Target: heme NO-binding domain-containing protein, from *Ferrimonas*.

Target sequence: MKGIVFTEFVDMVDNQFGMEVTEAMLDRVQLASGGAYTQVGDYHHGEMISLVAALADEVNVPVEQLLIAYGRTLFDRLVAVHKVELDRFSGSFDFLQQVENNIHRQVRKLYDNAQPPTFEFDSVNASTMEMRYHSHRGFGAVAEGLILRCGECFGETLSLTRTPLNEQGTEVRFVLERG

Starting binder: GRRDDDDDYRLSPRDQRDFERIFDELTRGTRGRRSYDYEADYRLYRRMFAELRERGISPREIYRILADLLWSAI

Modelled complex:
């Protein structure tokens, strides 16, 4: 996974829990990277698992809750970095359906070995969307946080059901209901 | 000296200025963090920018490509 995932995670910890918690988290782990990341470098996803587990121990919050919180911050960062104008989309369902096309297509054009996550949309109507999220890394809780924040930014009341479709969590079904 | 190593980069003065803007934009908020290797990232980004410029890709499109690459892991 790209090093930006790690630098953004550490930045979130710093902003939400403070620098002392960040230092304590980093001191609890032994990372092949040494805990120093480039944004564009590639690092093993096991380092993220180690970091989030260390944070959970430090702040006494379940890993799932921390990953959902992290997904929410990633949405805001994605919008900022891509300079997304949300008013160009009819809502969260439209935005999420275009994420696959906008991100996946560009990355694959220039980096043939890139394997971005994919969304498949099995059912869509005005109030409900069913989708499958496929990722080699099994971070469905991060995707959940991202989706929930997306709905909030469109002024929608979304409810979300997340169901792992395999033991590894590499395929996940989301059922989105817009109130 | 050491300055001769920096002359290996194939960027015009205009391309170097465009690179600096893109790098600053993509790394805003991360610079100065203990967990961030600024010098290594600068060199990696600069190399990627130069390679994409050689392929005829505009700096504006390079920004989008690098941003998409960073977030493609999610």
């Amino acid at each position: 996974m790209k090093g930006i995932v790690f630098t953004e995670f550490v930045d979130m910890v710093d902003n939400q829990f403070g620098m002392e918690v960040t230092e304590a988290m980093l001191d609890r782990v032994q990372l092949a990277s040494g805990g120093a990341y480039t944004q564009v470098g590639d690092y093993h996803h096991g380092e993220m698992i180690s970091l989030v587990a260390a944070l959970a121990d430090e702040v006494n919050v379940p890993v799932e809750q921390l990953l959902i919180a992290y997904g929410r911050t990633l949405f805001d960062r994605l919008v900022a970095v891509h300079k997304v104008e949300l008013d160009r989309f009819s809502g969260s369902f439209d935005f999420l359906q275009q994420v696959e096309n906008n991100i996946h297509r560009q990355v694959r054009k220039l980096y043939d070995n890139a394997q971005p996550p994919t969304f498949e949309f099995d059912s869509v109507n005005a109030s409900t969307m069913e989708m499958r999220y496929h990722s080699h890394r099994g971070f469905g809780a991060v995707a959940e946080g991202l989706i929930l924040r997306c709905g909030e930014c469109f002024g929608e009341t979304l409810s979300l059901t997340r169901t792992p479709l395999n033991e590894q969590g590499t395929e996940v079904r989301f059922v989105l209901e817009r109130g | 000296g050491r300055r001769d190593d920096d002359d290996d980069y194939r960027l015009s003065p205009r391309d170097q200025r465009d690179f600096e803007r893109i790098f600053d934009e993509l790394t805003r908020g991360t610079r100065g963090r203990r967990s961030y290797d600024y010098e290594a990232d600068y060199r990696l980004y600069r190399r990627m920018f130069a390679e994409l410029r050689e392929r005829g890709i505009s700096p504006r499109e390079i920004y989008r490509i690098l941003a998409d690459l960073l977030w493609s892991a999610i």

Every structure and every binding outcome on this page was computed from predicted interfaces; nothing here has been measured.

The first round tried Y36N/I74T. In the starting template, the binder's Tyr36, in a loop, packed on the target's Thr7. Ile74, at the C-terminal end, packed on the target's Leu74 and Leu146, and its backbone hydrogen-bonded to Tyr133. Carrying Y36N/I74T, the binder was predicted to form a much weaker interaction with the target than the template did, so the template stayed as it was. The model settled on no reliable placement for either new residue. Both swaps replaced a large side chain with a smaller, polar one, which probably cost nonpolar contact, but the two effects can't be separated.

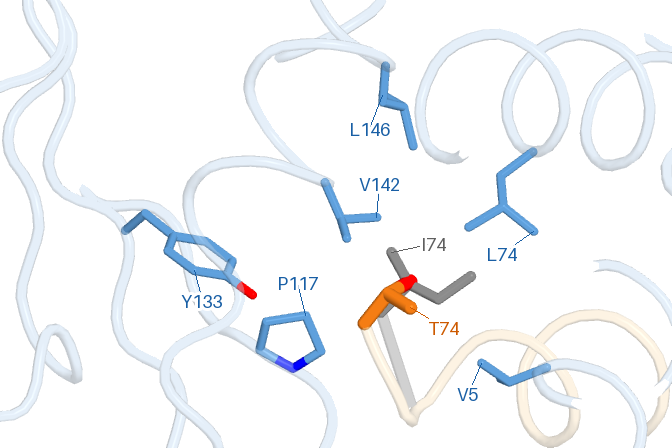
Close-up of I74T, with the old side chain in gray, the new one in orange and target residues including Leu74, Tyr133 and Leu146 in blue. Here and below, any dashes link polar atoms that lie close in one sampled model; the description keeps to bonds found in a majority of the models.

The next round was Y36I/I57L. Tyr36 was again the residue on Thr7, while Ile57, in a loop, had no steady contact with the target. Model output for Y36I/I57L: impaired binding to the target. The template was kept. Ile36 still packed on Thr7, but nearby Leu26 and Thr30 lost their hydrogen bonds to the target's Gln39. Isoleucine has neither the ring nor the hydroxyl of tyrosine, which may be why it was a poor substitute.

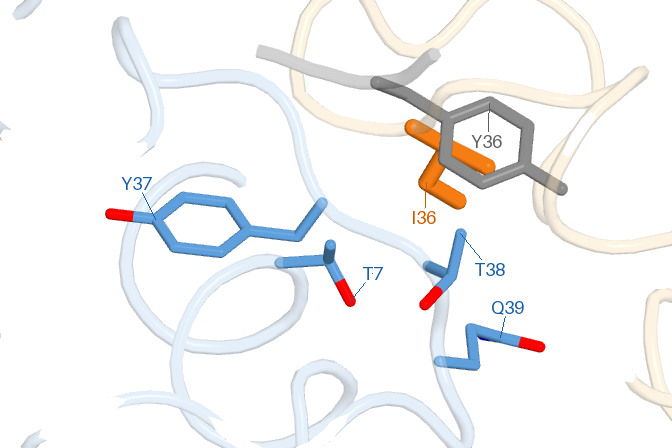
Close-up of Y36I, with the target's Thr7, Tyr37, Thr38 and Gln39.

Y45N/W71Q came next. Tyr45, on helix 2, hydrogen-bonded to Gln39 and packed on Gln39 and Val40 of the target. Trp71, on helix 3, packed on the target's Leu78 and His82. Predicted binding affinity following Y45N/W71Q turned out lower, and the template did not change. Asn45 kept only Val40, and Gln71 kept only Leu78. Two aromatic side chains had given way to smaller polar ones, so lost packing is the likely reason, with no way to divide the blame.

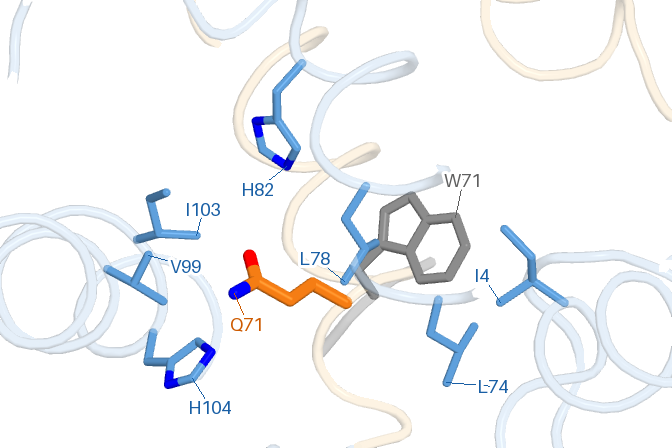
Close-up of W71Q, with target residues including Leu74, Leu78, His82 and Ile103.

The following round moved to helix 1 with R28K/T30V. Arg28 reached the target's Arg77 through a backbone hydrogen bond; Thr30 packed on Thr7 and hydrogen-bonded to Gln39. Carrying R28K/T30V, the binder was predicted to form an interaction that about matched the template's, and the swaps were not kept. Lys28 had no steady contact, and Val30 only grazed Thr7 and Gln39. Those lost contacts apparently counted for little, though the contacts alone don't say why.

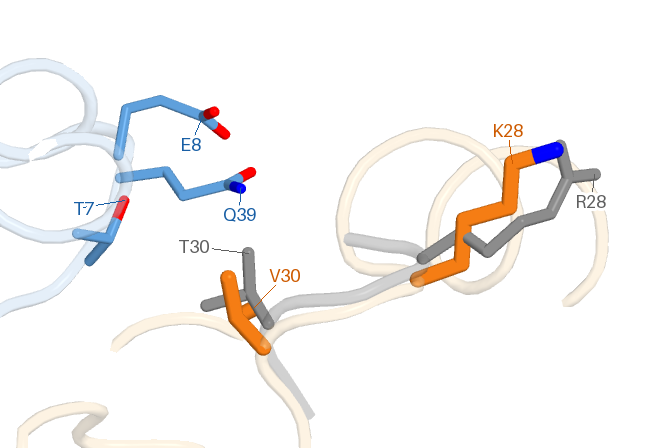
Close-up of R28K/T30V, with the target's Thr7, Glu8 and Gln39.

Y36V/Y45N/S72Y returned to two earlier positions and added Ser72, a helix 3 residue packed on the target's Val107. Model output for Y36V/Y45N/S72Y: severely impaired binding to the target. The template stood. None of the three new residues had a trustworthy placement. Two tyrosines were lost and a bulky one was added, so either change could be responsible.

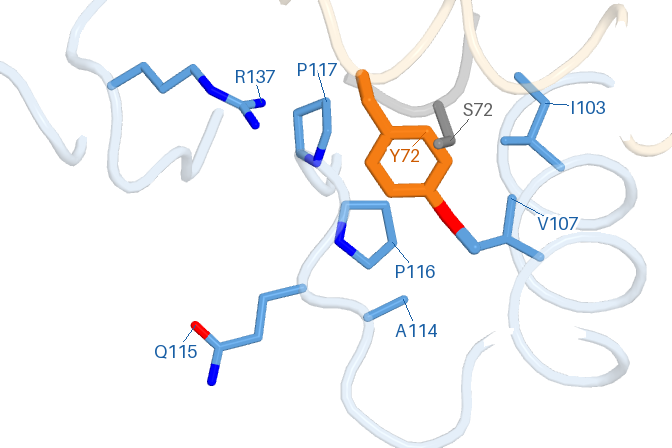
Close-up of S72Y, with target residues including Ile103, Val107, Pro116 and Pro117.

S35G/A67R was tried next. Ser35, in the loop after helix 1, packed on the target's Val10 and shared a backbone-to-backbone hydrogen bond with its Tyr37. Ala67, on helix 3, packed on His82. Predicted binding affinity following S35G/A67R turned out about unchanged, and the template was retained. Gly35 kept the backbone bond but lost Val10, while Arg67 added a hydrogen bond to His82. The gain may have offset the loss.

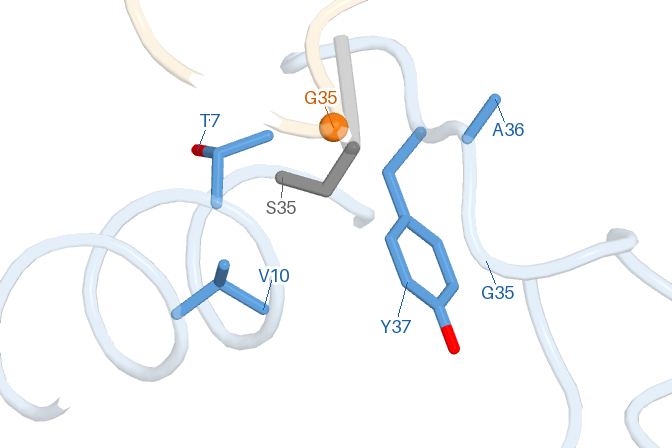
Close-up of S35G, with the target's Thr7, Val10, Gly35, Ala36 and Tyr37.

A67V/I74F came back to position 67 and to the C-terminal end, where Ile74 held Leu74, Leu146 and the backbone bond to Tyr133. Carrying A67V/I74F, the binder was predicted to form a stronger interaction with the target than the template did, so both swaps were carried forward. Val67 packed on the target's Val81 and His82. Phe74 gave up the Tyr133 bond but packed on Ile4, Val5, Tyr70 and Leu74. The larger aromatic side chain probably suited this nonpolar patch, though Val67 may have helped too.

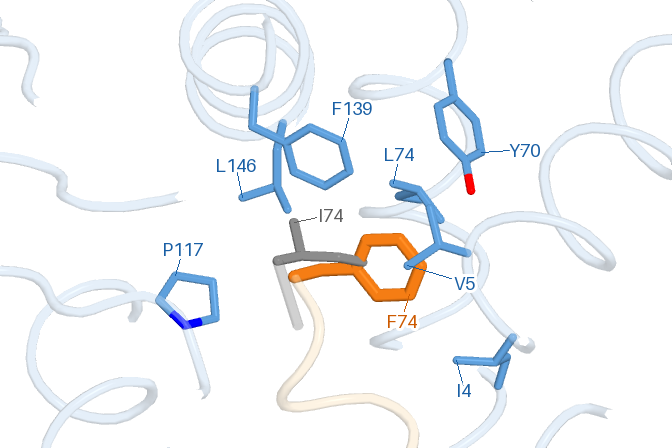
Close-up of I74F, with target residues including Ile4, Val5, Tyr70 and Leu74.

On the new template, the next round was L26V/R28E/R33S. Leu26 made a backbone hydrogen bond to Gln39, Arg28 no longer had a steady contact, and Arg33 formed salt bridges with the target's Asp11 and Asp14. Model output for L26V/R28E/R33S: essentially unaltered binding to the target. The template was left alone. Val26 kept its backbone bond, Glu28 grazed Arg77, and Ser33 barely met Thr7 and Asp11. Arg34 gained a salt bridge with Asp14, which may have made up for some of the charge lost at 33.

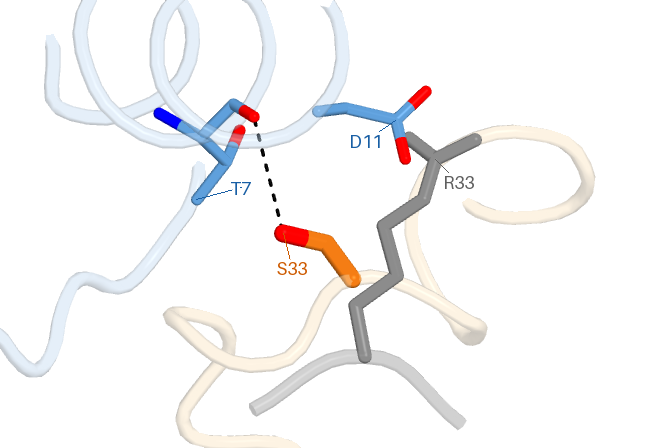
Close-up of R33S, with the old binder laid onto the new pose and the target's Thr7 and Asp11.

L44Y/F74L followed. Leu44, on helix 2, packed on the target's Thr38 and Val40; Phe74 sat on its four-residue patch. Predicted binding affinity following L44Y/F74L turned out lower, and the template was unchanged. Tyr44 kept both neighbors and added Gly41. Leu74 recovered the backbone bond to Tyr133 but packed only on the target's Leu74. The loss of nonpolar contact at 74 is the likelier cause, although L44Y was not tested alone.

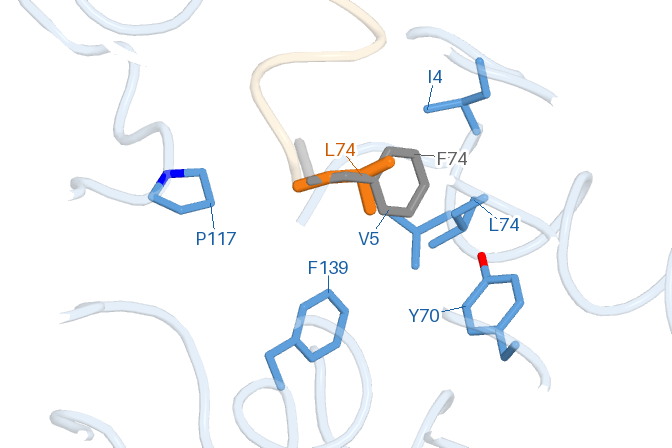
Close-up of F74L, with target residues including Ile4, Val5, Tyr70 and Leu74.

The next pair was S35D/Y36I. Ser35 had its usual contacts with Val10 and Tyr37, while Tyr36 now only brushed Thr7 and the stretch from Ala36 to Gln39. Carrying S35D/Y36I, the binder was predicted to form a weaker interaction than the template, which remained in place. Asp35 kept both of its contacts and Ile36 packed on Thr7, so the local contacts don't explain the drop. One possibility is that a new negative charge sat poorly near the target's acidic Asp11 and Glu23.

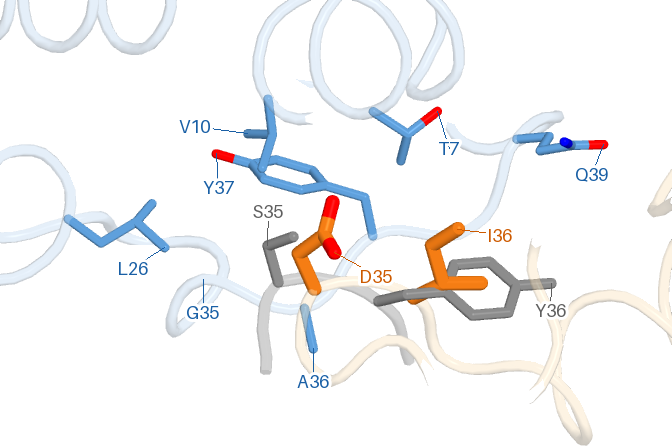
Close-up of S35D/Y36I, with target residues including Thr7, Val10, Tyr37 and Gln39.

S35V/L70H tried another residue at 35 and changed Leu70, a helix 3 residue packed on the target's Ile4, Gln39 and Val40. Model output for S35V/L70H: binding to the target about unaltered. Neither swap was adopted. Val35 kept the backbone bond and packed on Thr7, Val10, Leu26, Gly35 and Tyr37. His70 held Ile4 and hydrogen-bonded to Gln39 and His82, but lost Val40. Extra nonpolar contact at 35 may have been offset by the more polar residue at 70.

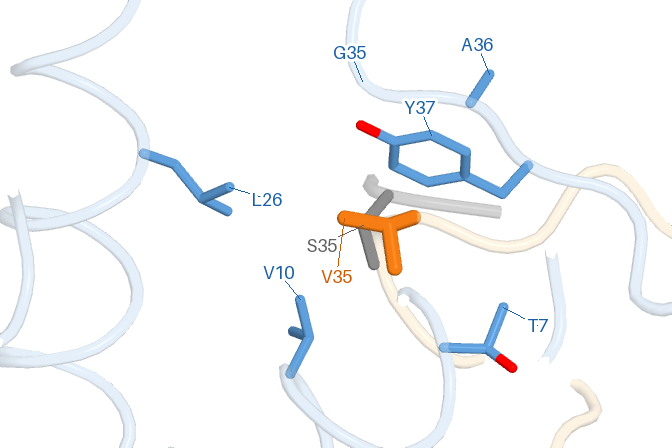
Close-up of S35V, with target residues including Thr7, Val10, Leu26 and Tyr37.

S35I/A40V put a still larger side chain at 35 and changed Ala40, on helix 2, which barely met Thr38. Predicted binding affinity following S35I/A40V turned out lower, and the template carried on. Ile35 made the same contacts Val35 had made, and Val40 packed on Thr38, but Trp71 lost His82. The contacts at the swapped positions don't account for the result; added bulk at one or both may have fitted badly.

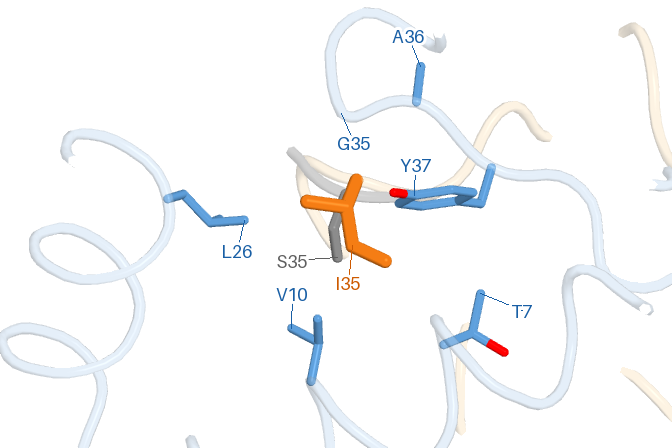
Close-up of S35I, with target residues including Thr7, Val10, Leu26 and Tyr37.

Y36E/V67Y/L69Y changed the loop and helix 3 together. Tyr36 was the lightly touching loop residue, Val67 packed on Val81 and His82, and Leu69 packed on the target's Tyr111. Carrying Y36E/V67Y/L69Y, the binder was predicted to form a far weaker interaction than the template, which was kept. The whole pose shifted. Glu36 had no steady contact, Tyr67 traded His82 for Ile4, and Tyr69 added Lys2. Arg33 and Arg34 lost their salt bridges with Asp11 and Glu23. Two bulky tyrosines may have forced the shift, but Y36E could also have contributed.

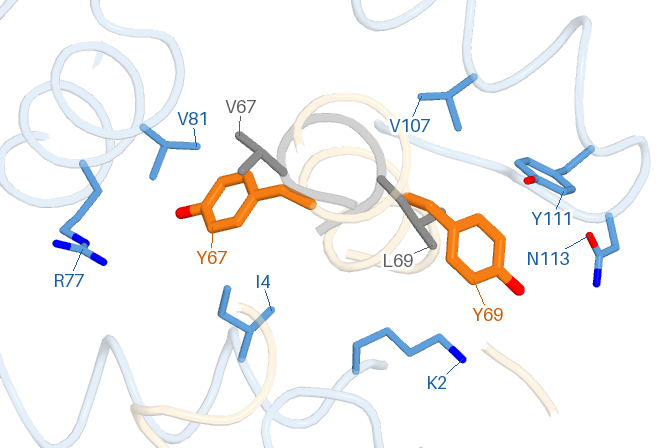
Close-up of V67Y/L69Y, with target residues including Lys2, Ile4, Val81 and Tyr111.

R34N/Y36M stayed in the loop. Arg34 formed salt bridges with the target's Glu23 and Asp27, and Tyr36 was as before. Model output for R34N/Y36M: strongly impaired binding to the target. The template held. Asn34 only grazed Gly35 and Ala36, and Met36 only grazed Tyr37. Asparagine carries no charge to pair with the two acids, a likely part of the loss, with Y36M possibly adding to it.

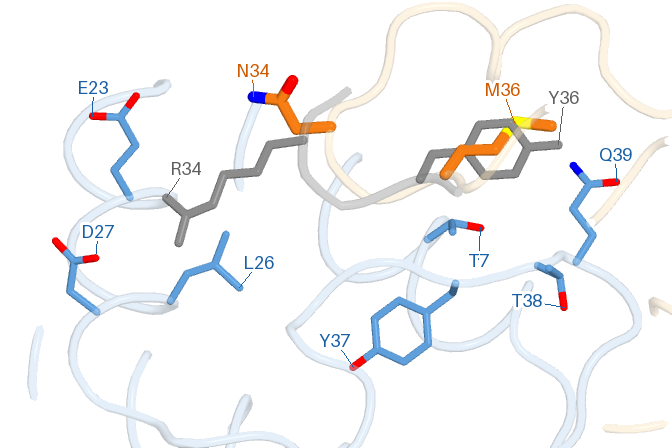
Close-up of R34N/Y36M, with target residues including Glu23, Asp27, Tyr37 and Gln39.

R33S/S35V/I57E combined two swaps seen earlier with one at Ile57, which still touched nothing steadily. Arg33 had its salt bridges with Asp11 and Asp14, and Ser35 its contacts with Val10 and Tyr37. Predicted binding affinity following R33S/S35V/I57E turned out higher, and all three swaps entered the template. Ser33 hydrogen-bonded to Asp11, Val35 packed on Thr7, Val10, Leu26 and Tyr37, and Glu57 still had no steady contact. The added nonpolar packing at 35 is a plausible reason, but the round doesn't isolate it.

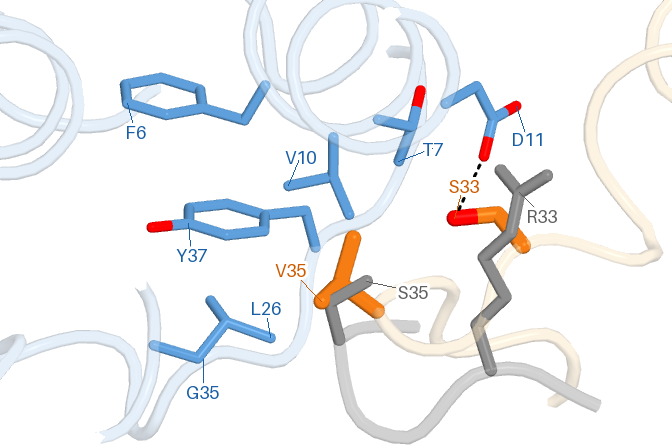
Close-up of R33S/S35V, with target residues including Thr7, Val10, Asp11 and Leu26.

R3F/R64Q changed Arg3, in the N-terminal loop, and Arg64, on helix 3. Neither had a steady target contact. Carrying R3F/R64Q, the binder was predicted to form an interaction about matching the template's, so the swaps were left out. Phe3 and Gln64 had no steady contacts either, which fits the lack of change.

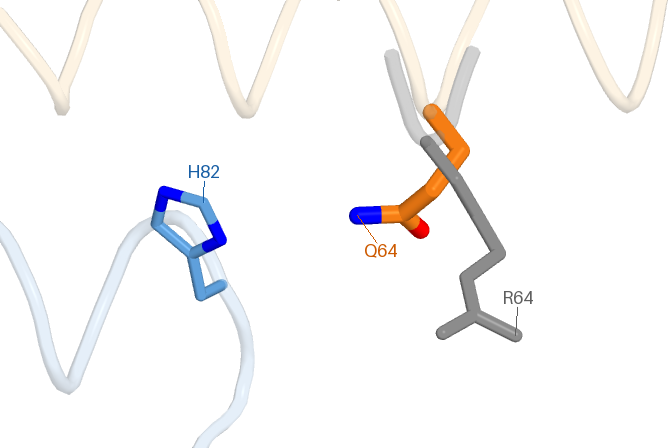
Close-up of R64Q, with the target's His82.

The best design overall was therefore the template from the R33S/S35V/I57E round, which also carried A67V/I74F. It was predicted to bind far better than the starting binder.

Final binder: GRRDDDDDYRLSPRDQRDFERIFDELTRGTRGSRVYDYEADYRLYRRMFAELRERGESPREIYRILVDLLWSAF

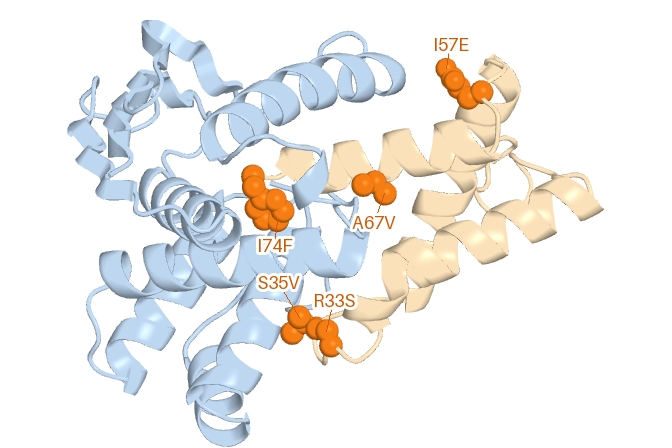
The whole final complex, with the target in pale blue, the binder in pale orange and the side chains that differ from the start as orange spheres.

What the predictions favor for this target is a nonpolar C-terminal end, a well-packed helix 3 and a loop that answers the target's acids. At 74, a large aromatic side chain looked best: phenylalanine came in with a gain, while leucine and threonine appeared in losing rounds. At 67, valine was part of that same gain, arginine was tolerated, and tyrosine fell in a round that shifted the pose. Trp71 and Tyr45 are worth keeping, since their small polar replacements appeared only in losing rounds.

In the loop, position 35 seems to want a modest nonpolar side chain. Valine was neutral once and part of a gain once, glycine was neutral, and aspartate and isoleucine came with losses. Arg34 should probably stay positive to face Glu23 and its acidic neighbors, whereas Arg33 could become serine without a predicted penalty. Tyr36 is best left alone: asparagine, isoleucine, valine, glutamate and methionine all came in losing rounds, though always with other swaps. Positions 28 and 30 looked forgiving, and swaps at 3 and 64, away from steady contact, changed little. The main things to avoid are small polar residues in place of aromatic ones, and extra bulk on helix 3 where the fit is already close.